Substitutions in an antibody Fv designed against antibiotic biosynthesis monooxygenase

The target was antibiotic biosynthesis monooxygenase: MVVEYIRYALTTHTPDELIAAYGLAAKHLGAAPECASYEVAQCEEVPASVTVRITWESTDAHLNGFRKGPNFPPFLSAIRPFIPEIAEMRHYAVKDSWTRA

The starting Fv, numbered sequentially along each chain, was: VH: EVQLVQSGAEVKKPGESLKISCKGSGYTSIRSIDGWVRQMPGKGLEWMGDILLLFDYSTYSEKFKVQVTISADKSISTAYLQWSSLKASDTAMYYCARNILTKNPGSGWNIDYWGQGTLVTVSS VL: DIVMTQTPLSLSVTPGQPASISCRSSQSLEDEFGNTYLHWYLQKPGQSPQLLIYKASNRASGVPDRFSGSGSGTDFTLKISRVEAEDVGVYYCSQYEGLLITFGQGTKVEIK

The predicted pose of the binder on its target:
Amino acid sequence: MVVEYIRYALTTHTPDELIAAYGLAAKHLGAAPECASYEVAQCEEVPASVTVRITWESTDAHLNGFRKGPNFPPFLSAIRPFIPEIAEMRHYAVKDSWTRA
Amino acid sequence: EVQLVQSGAEVKKPGESLKISCKGSGYTSIRSIDGWVRQMPGKGLEWMGDILLLFDYSTYSEKFKVQVTISADKSISTAYLQWSSLKASDTAMYYCARNILTKNPGSGWNIDYWGQGTLVTVSS
Amino acid sequence: DIVMTQTPLSLSVTPGQPASISCRSSQSLEDEFGNTYLHWYLQKPGQSPQLLIYKASNRASGVPDRFSGSGSGTDFTLKISRVEAEDVGVYYCSQYEGLLITFGQGTKVEIK
């Protein structure tokens, strides 16, 4: 499992617009078996900073599966207006985690 | 200052391969959409396709999807348009056409920079 | 597929007079956030195209204020308040919806 973090630093669009766009894009993530989970989080300290967390089976499943598959074009189209405002987009190998039941 | 410089004019025969280039300068290479526009003699503009470098994702006009390949070398800010087998009907002016996202984040995904054009002549 | 239709296809204008070019799309070019993916380009004789207007109404850098764009949804207009000799060329509208670009047929503007 790897996590992709996509951090937006919004200047021309509002956080609500980005969040709504990801609401539409998320169904294309849900249709992709390579995607294990998804969330969008708005920074409380800096409301114009919004981070998307996507869990993929692997970096290869993401880049050679999802991005080359039928769910990527509609996903990309839904977020397209906001792509210029991506500040960081990287994969992270999950090393530890915990969830309280 | 942003500059787009295309490779020189080409004279080819039908069936030959060709790869033309467009080199950009004055911006961060990974933050662009590198596209190609065809203009046949005396005709209008036709978008052929582009590559969104941040996602390494190419989009093609249906008309050109199997006719050409669009690629890029991000390390030298260069995009390429390539034919495996030219036809006489490929005779045209070819413009590189770029949106440089970091320069114009609110621009609405237009073509804000154009190269000087590469004239390709394919004659039997 | 979005079809872009320009009218007129050719326009002869007396210097100093206004000119108006219409562009109609087969589908709305406005997204749910109010972004309009309609742009105008000018190709002067023997030159590469250049961006004039982006997002229907915003002038590109260095474009004189005699050029203005308007419209929304499916109907758009480019106006030149006083046509000058340097404005001669072919004007194209374009859309950039769904990662695809299409151009209108072009409107050739000449001085009479």

All structures and outcomes here were predicted by a model rather than measured, and real binding may differ.

The first mutant, heavy-chain Leu54Val + light-chain Leu99Phe, ranked far lower than the starting design, which remained the baseline. Leu54 in CDR-H2 had rested against target Ile86 and Met89, whereas the shorter valine only grazed the surface. Phe99 in CDR-L3 kept the leucine's contacts with target Leu76 and Arg80. Lost hydrophobic reach at heavy-chain 54 therefore seemed the likelier cause.

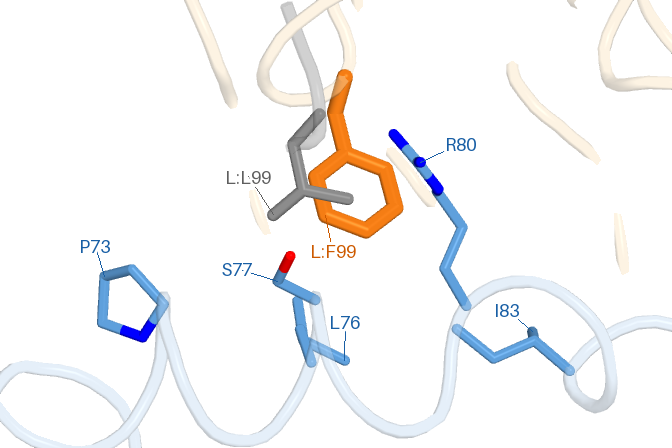
Light-chain Leu99Phe near target Leu76, Ser77 and Arg80, with the old side chain gray, the new one orange and target residues blue. Throughout, dashed lines are the polar contacts of just the one model drawn; the text counts only contacts that most of the models share.

Heavy-chain Phe55Asp + light-chain Tyr37Gln was strongly disfavored by the calculation. Phe55 had nestled among target Arg67, Phe72, Leu76, Ile83, Ile86 and Met89, its backbone hydrogen-bonded to Arg67, while Tyr37 only brushed target Pro81. The mutant could not be placed reliably. A carboxylate would probably suit that largely greasy patch poorly, though the substitutions were not separated.

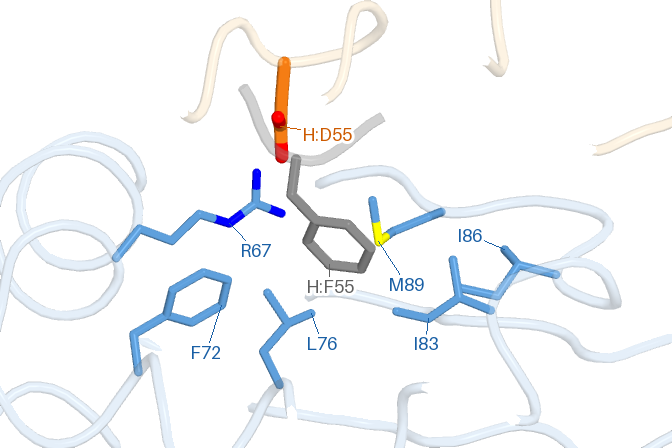
Heavy-chain Phe55Asp laid onto the earlier pose, among target Phe72, Leu76, Ile83 and Met89.

Light-chain Phe33Tyr improved predicted binding and became the baseline. The CDR-L1 phenylalanine had lain against target Glu17, Ala20, Ala21 and Phe82. Tyrosine instead contacted Ala21 and Pro81 and hydrogen-bonded to the backbone of target Ala78. A ring bearing a polar group apparently suited this mixed surface better than a purely hydrophobic one.

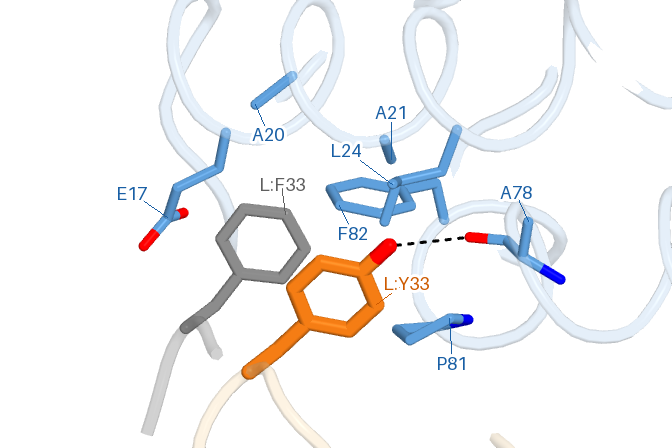
Light-chain Phe33Tyr with target Glu17, Ala21, Ala78, Pro81 and Phe82.

With heavy-chain Arg31Lys + Phe55Asn, the modelled interaction got much weaker. Arg31 in CDR-H1 had hydrogen-bonded to the backbone of target Ile86, and no dependable pose emerged to show what replaced that bond. Lysine can still donate hydrogen bonds, whereas asparagine cannot supply a phenyl ring's nonpolar surface, so suspicion fell mainly on Phe55Asn.

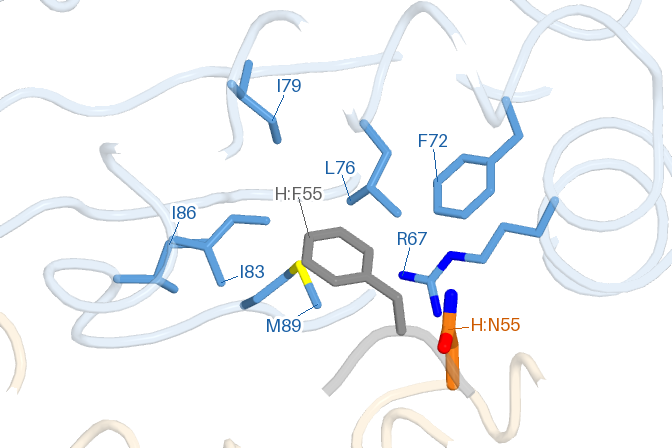
Heavy-chain Phe55Asn superimposed on the earlier pose, near target Arg67, Phe72, Leu76 and Ile86.

Heavy-chain Tyr57Gln + light-chain Tyr33Phe ranked far below the baseline. Tyr57 had covered target Phe72 and Leu76, and Tyr33 had bonded to target Ala78. The new arrangement was too uncertain to interpret. Removing an aromatic ring from the hydrophobic patch plausibly compounded the cost of undoing the earlier gain.

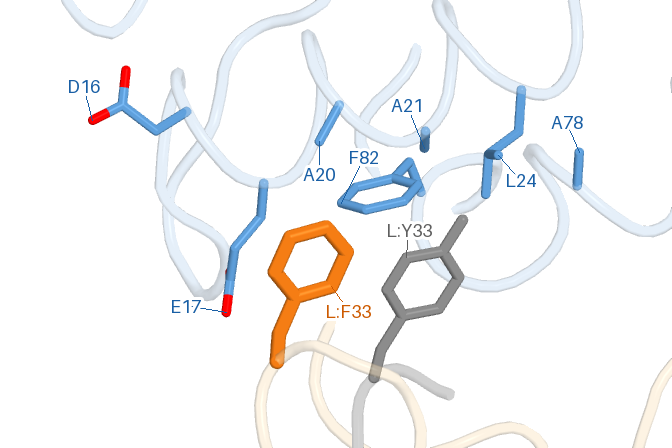
Light-chain Tyr33Phe beside target Glu17, Ala21, Ala78 and Phe82.

Heavy-chain Phe55Gly + Lys103Gly greatly reduced predicted binding. Lys103 in CDR-H3 had made no consistent target contact, while Phe55 had been central to the hydrophobic packing. The model found no trustworthy placement. Deleting that ring was the simplest explanation, although the glycines could also have loosened their loops.

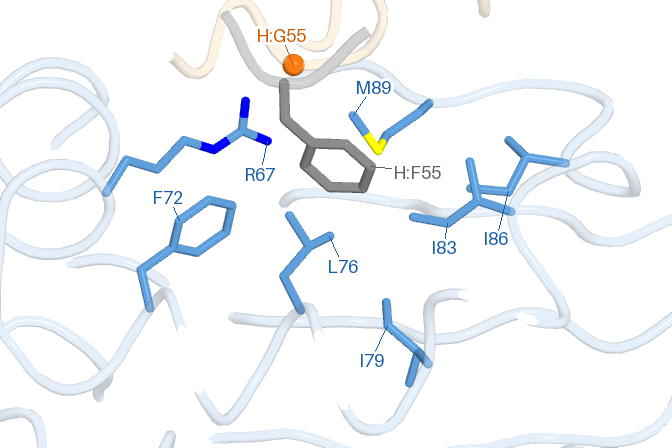
Heavy-chain Phe55Gly amid target Phe72, Leu76, Ile83, Ile86 and Met89.

On its own, heavy-chain Leu54Gly was heavily disfavored. The leucine's packing against target Ile86 and Met89 disappeared. Glycine formed a backbone hydrogen bond to target Arg67, and heavy-chain Arg31 settled against Ile86, but these evidently did not compensate. This isolated the importance of Leu54, most likely as a hydrophobic side chain long enough to reach the target.

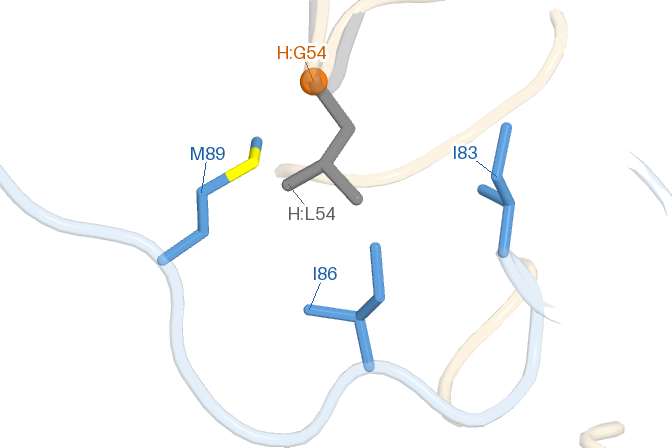
Heavy-chain Leu54Gly opposite target Ile83, Ile86 and Met89.

Light-chain Glu97Tyr left predicted binding essentially unchanged and was not kept. Both residues merely skimmed target Arg80. Heavy-chain Pro105 and Trp109 gained packing against target Pro84, while light-chain Tyr33 traded target Ala21 and its Ala78 hydrogen bond for contact with Glu17. Either these shifts balanced out or that particular bond mattered little.

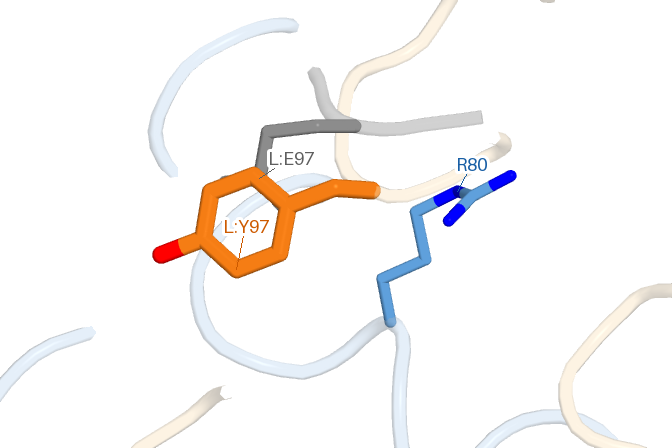
Light-chain Glu97Tyr next to target Arg80.

For heavy-chain Leu54Tyr + light-chain Leu99Gln, the modelled interaction was far weaker. The heavy-chain leucine had contacted target Ile86 and Met89, and the light-chain one target Leu76 and Arg80. Tyrosine may have been too bulky, or glutamine too polar, but without a reliable structure the cause stayed open.

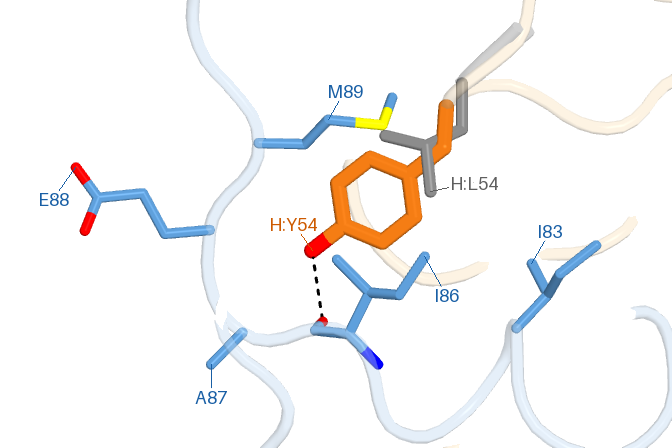
Heavy-chain Leu54Tyr near target Ile86, Ala87, Glu88 and Met89.

Heavy-chain Lys103Ala + Gly108Asn ranked higher, and both substitutions entered the baseline. Neither original residue had engaged the target consistently. Now the Ala103 backbone hydrogen-bonded to target Thr11 and Thr12, and Asn108 leaned on target Pro84. Heavy-chain Trp109 also gained contact with Pro84 while losing its bond to the target Arg80 backbone, and light-chain Tyr33 exchanged target Ala21 and Ala78 for His13 and Glu17. CDR-H3 seemed to fit more closely, though neither substitution could be credited alone.

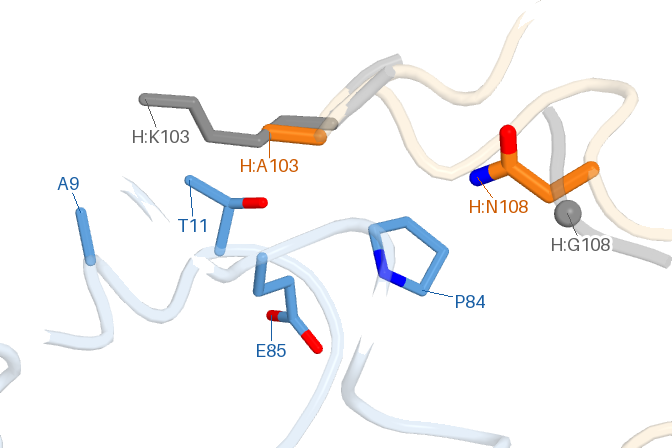
Heavy-chain Lys103Ala + Gly108Asn with target Ala9, Thr11, Pro84 and Glu85.

Heavy-chain Ala103Ser + light-chain Gly98Asp ranked about level with this baseline and was set aside. Ser103 kept the backbone bond to target Thr11, lost that to Thr12 and touched Glu85. Asp98 retained glycine's backbone bond to target Arg80 and added a hydrogen bond to Ser77. Such polar contacts may only have repaid the cost of displacing water.

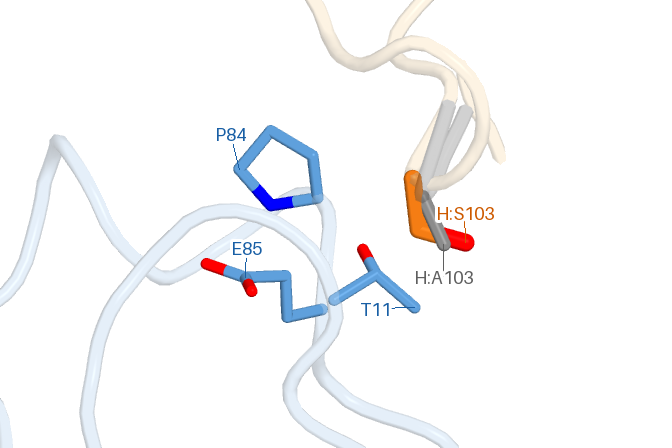
Heavy-chain Ala103Ser beside target Thr11, Pro84 and Glu85.

Heavy-chain Leu101Asn sharply reduced predicted binding. Leucine had pressed against the ring of target Pro84, which asparagine scarcely reached. Heavy-chain Asn108 also left Pro84, and backbone bonds from heavy-chain Ala103 to target Thr11 and light-chain Gly98 to target Arg80 were lost. The leucine's nonpolar contact probably helped position the surrounding loops.

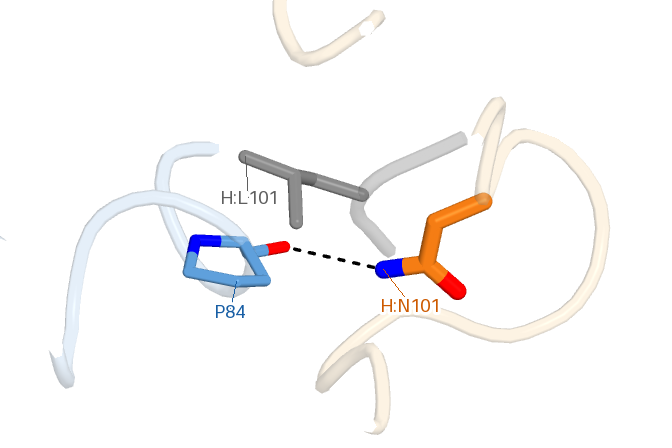
Heavy-chain Leu101Asn at target Pro84, with the old binder laid onto the new pose.

The heavy-chain Arg31Phe mutant was disfavored. In the baseline, arginine hydrogen-bonded to the backbone of target Pro84 and Ile86. Phenylalanine made only glancing contact with Ile86, and heavy-chain Phe55 lost its packing there too. These backbone carbonyls apparently called for a donor, which a phenyl ring lacks.

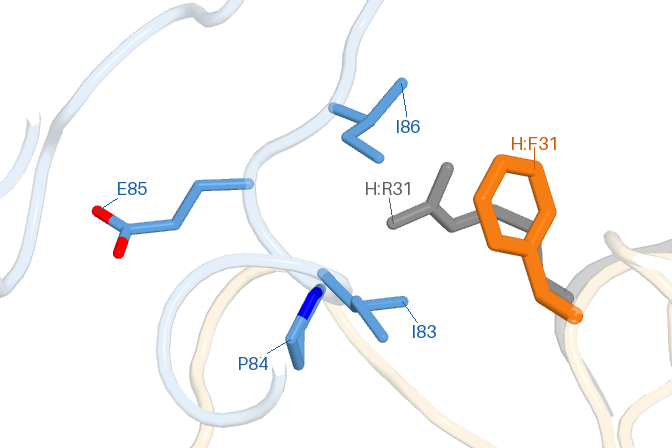
Heavy-chain Arg31Phe facing target Pro84, Glu85 and Ile86.

Heavy-chain Thr102Ile + light-chain Tyr33Phe made the modelled interaction much weaker. Thr102 had just grazed target Pro84, and isoleucine found no lasting contact. Tyr33 had packed against target His13, Glu17, Pro81 and Phe82, but Phe33 lay against Asp16, Glu17 and Ala20. The pose shifted, breaking bonds from heavy-chain Arg31 to target Pro84 and heavy-chain Ala103 to target Thr11. This fitted a role for the hydroxyl, although Thr102Ile may have contributed.

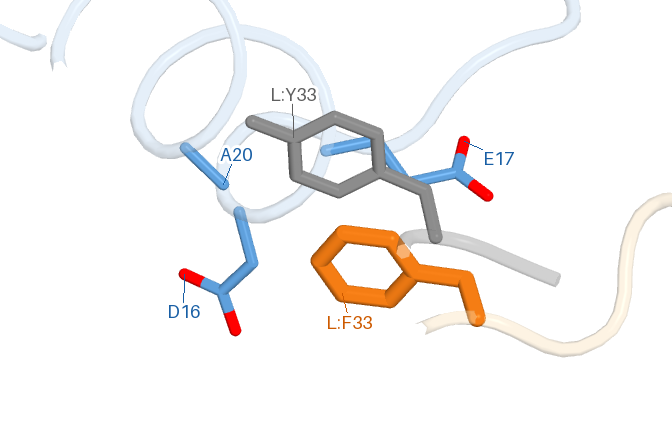
Light-chain Tyr33Phe by target Asp16, Glu17 and Ala20, with the old binder superimposed on the new pose.

Heavy-chain Ala103Ile + light-chain Asp31Tyr ranked lower. Ile103 held the backbone bond to target Thr11, though not Thr12, and added packing against Glu85 and Ala87. Tyr31 lost the aspartate's marginal contact with target Pro81. Elsewhere, heavy-chain Asn108 left target Pro84 and light-chain Tyr96 lost its backbone bond to target Arg80, perhaps outweighing the added packing.

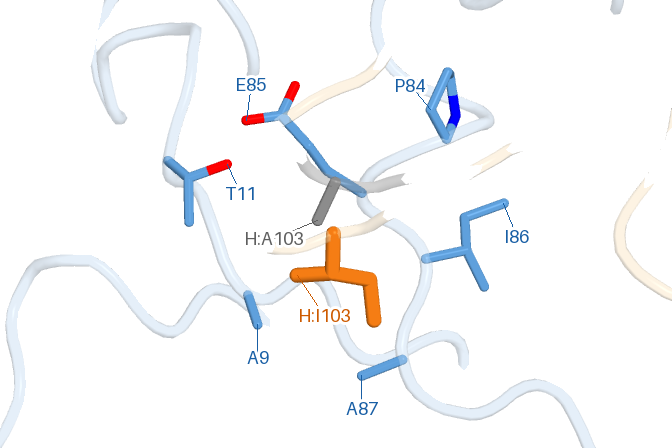
Heavy-chain Ala103Ile among target Thr11, Glu85 and Ala87.

Light-chain Tyr33His was neither clearly favored nor disfavored, so tyrosine stayed. Histidine gave up packing against target His13, Pro81 and Phe82, but remained against Glu17 and hydrogen-bonded to it. That bond may have offset the smaller footprint, consistent with a preference for a polar aromatic ring here.

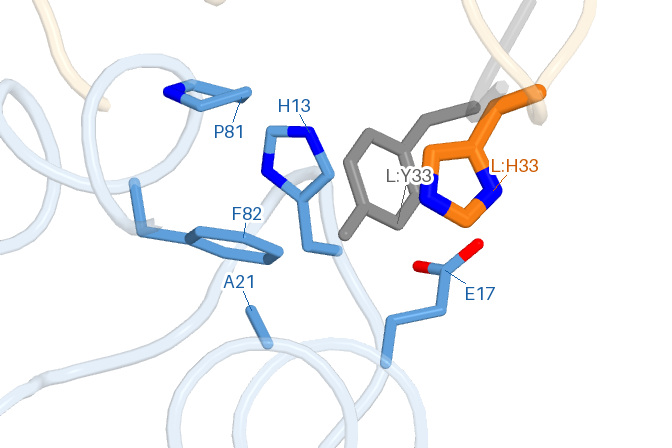
Light-chain Tyr33His with target His13, Glu17, Pro81 and Phe82.

With heavy-chain Arg31Lys + light-chain Leu99Phe, predicted binding improved, and both were kept. Lysine preserved the bonds to the target Pro84 and Ile86 backbone. Leu99 by then only brushed target Leu76, Ser77 and Arg80, whereas phenylalanine packed against them, although heavy-chain Leu52 lost contact with Leu76. Fuller packing was a plausible cause, but was not isolated. Each substitution had earlier appeared in a much lower-ranked mutant, which pointed further to their partners then, heavy-chain Phe55Asn and Leu54Val.

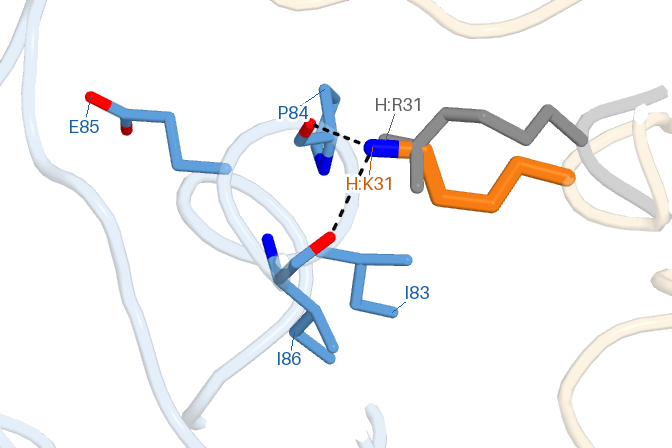
Heavy-chain Arg31Lys alongside target Ile83, Pro84, Glu85 and Ile86.

The best design carried heavy-chain Arg31Lys + Lys103Ala + Gly108Asn and light-chain Phe33Tyr + Leu99Phe. It ranked far higher than the start and had a confidently predicted interface.

Its sequence was: VH: EVQLVQSGAEVKKPGESLKISCKGSGYTSIKSIDGWVRQMPGKGLEWMGDILLLFDYSTYSEKFKVQVTISADKSISTAYLQWSSLKASDTAMYYCARNILTANPGSNWNIDYWGQGTLVTVSS VL: DIVMTQTPLSLSVTPGQPASISCRSSQSLEDEYGNTYLHWYLQKPGQSPQLLIYKASNRASGVPDRFSGSGSGTDFTLKISRVEAEDVGVYYCSQYEGFLITFGQGTKVEIK

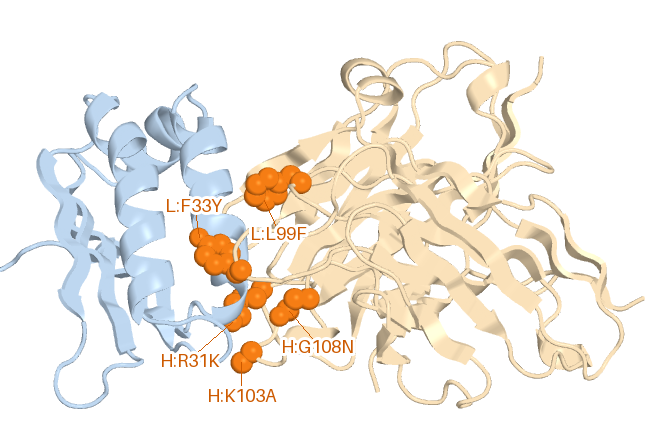
The whole final complex, with the target pale blue, the binder pale orange and side chains that differ from the start as orange spheres.

The predictions favored a hydrophobic core of heavy-chain Leu54, Phe55 and Tyr57 over target Phe72, Leu76, Ile83, Ile86 and Met89, with heavy-chain Leu101 and Trp109 against target Pro84. Around it, they favored a hydrogen-bond donor at heavy-chain 31 for the target backbone and a polar aromatic at light-chain 33 near target Glu17. A small residue at heavy-chain 103, asparagine at heavy-chain 108 and phenylalanine at light-chain 99 were supported only in combinations, while light-chain Tyr96 and Gly98 held target Arg80 through their backbones. The calculation argued against shrinking the core side chains or making them polar, and against phenylalanine at heavy-chain 31 or light-chain 33. Extra contacts at the edge did not reliably raise the ranking.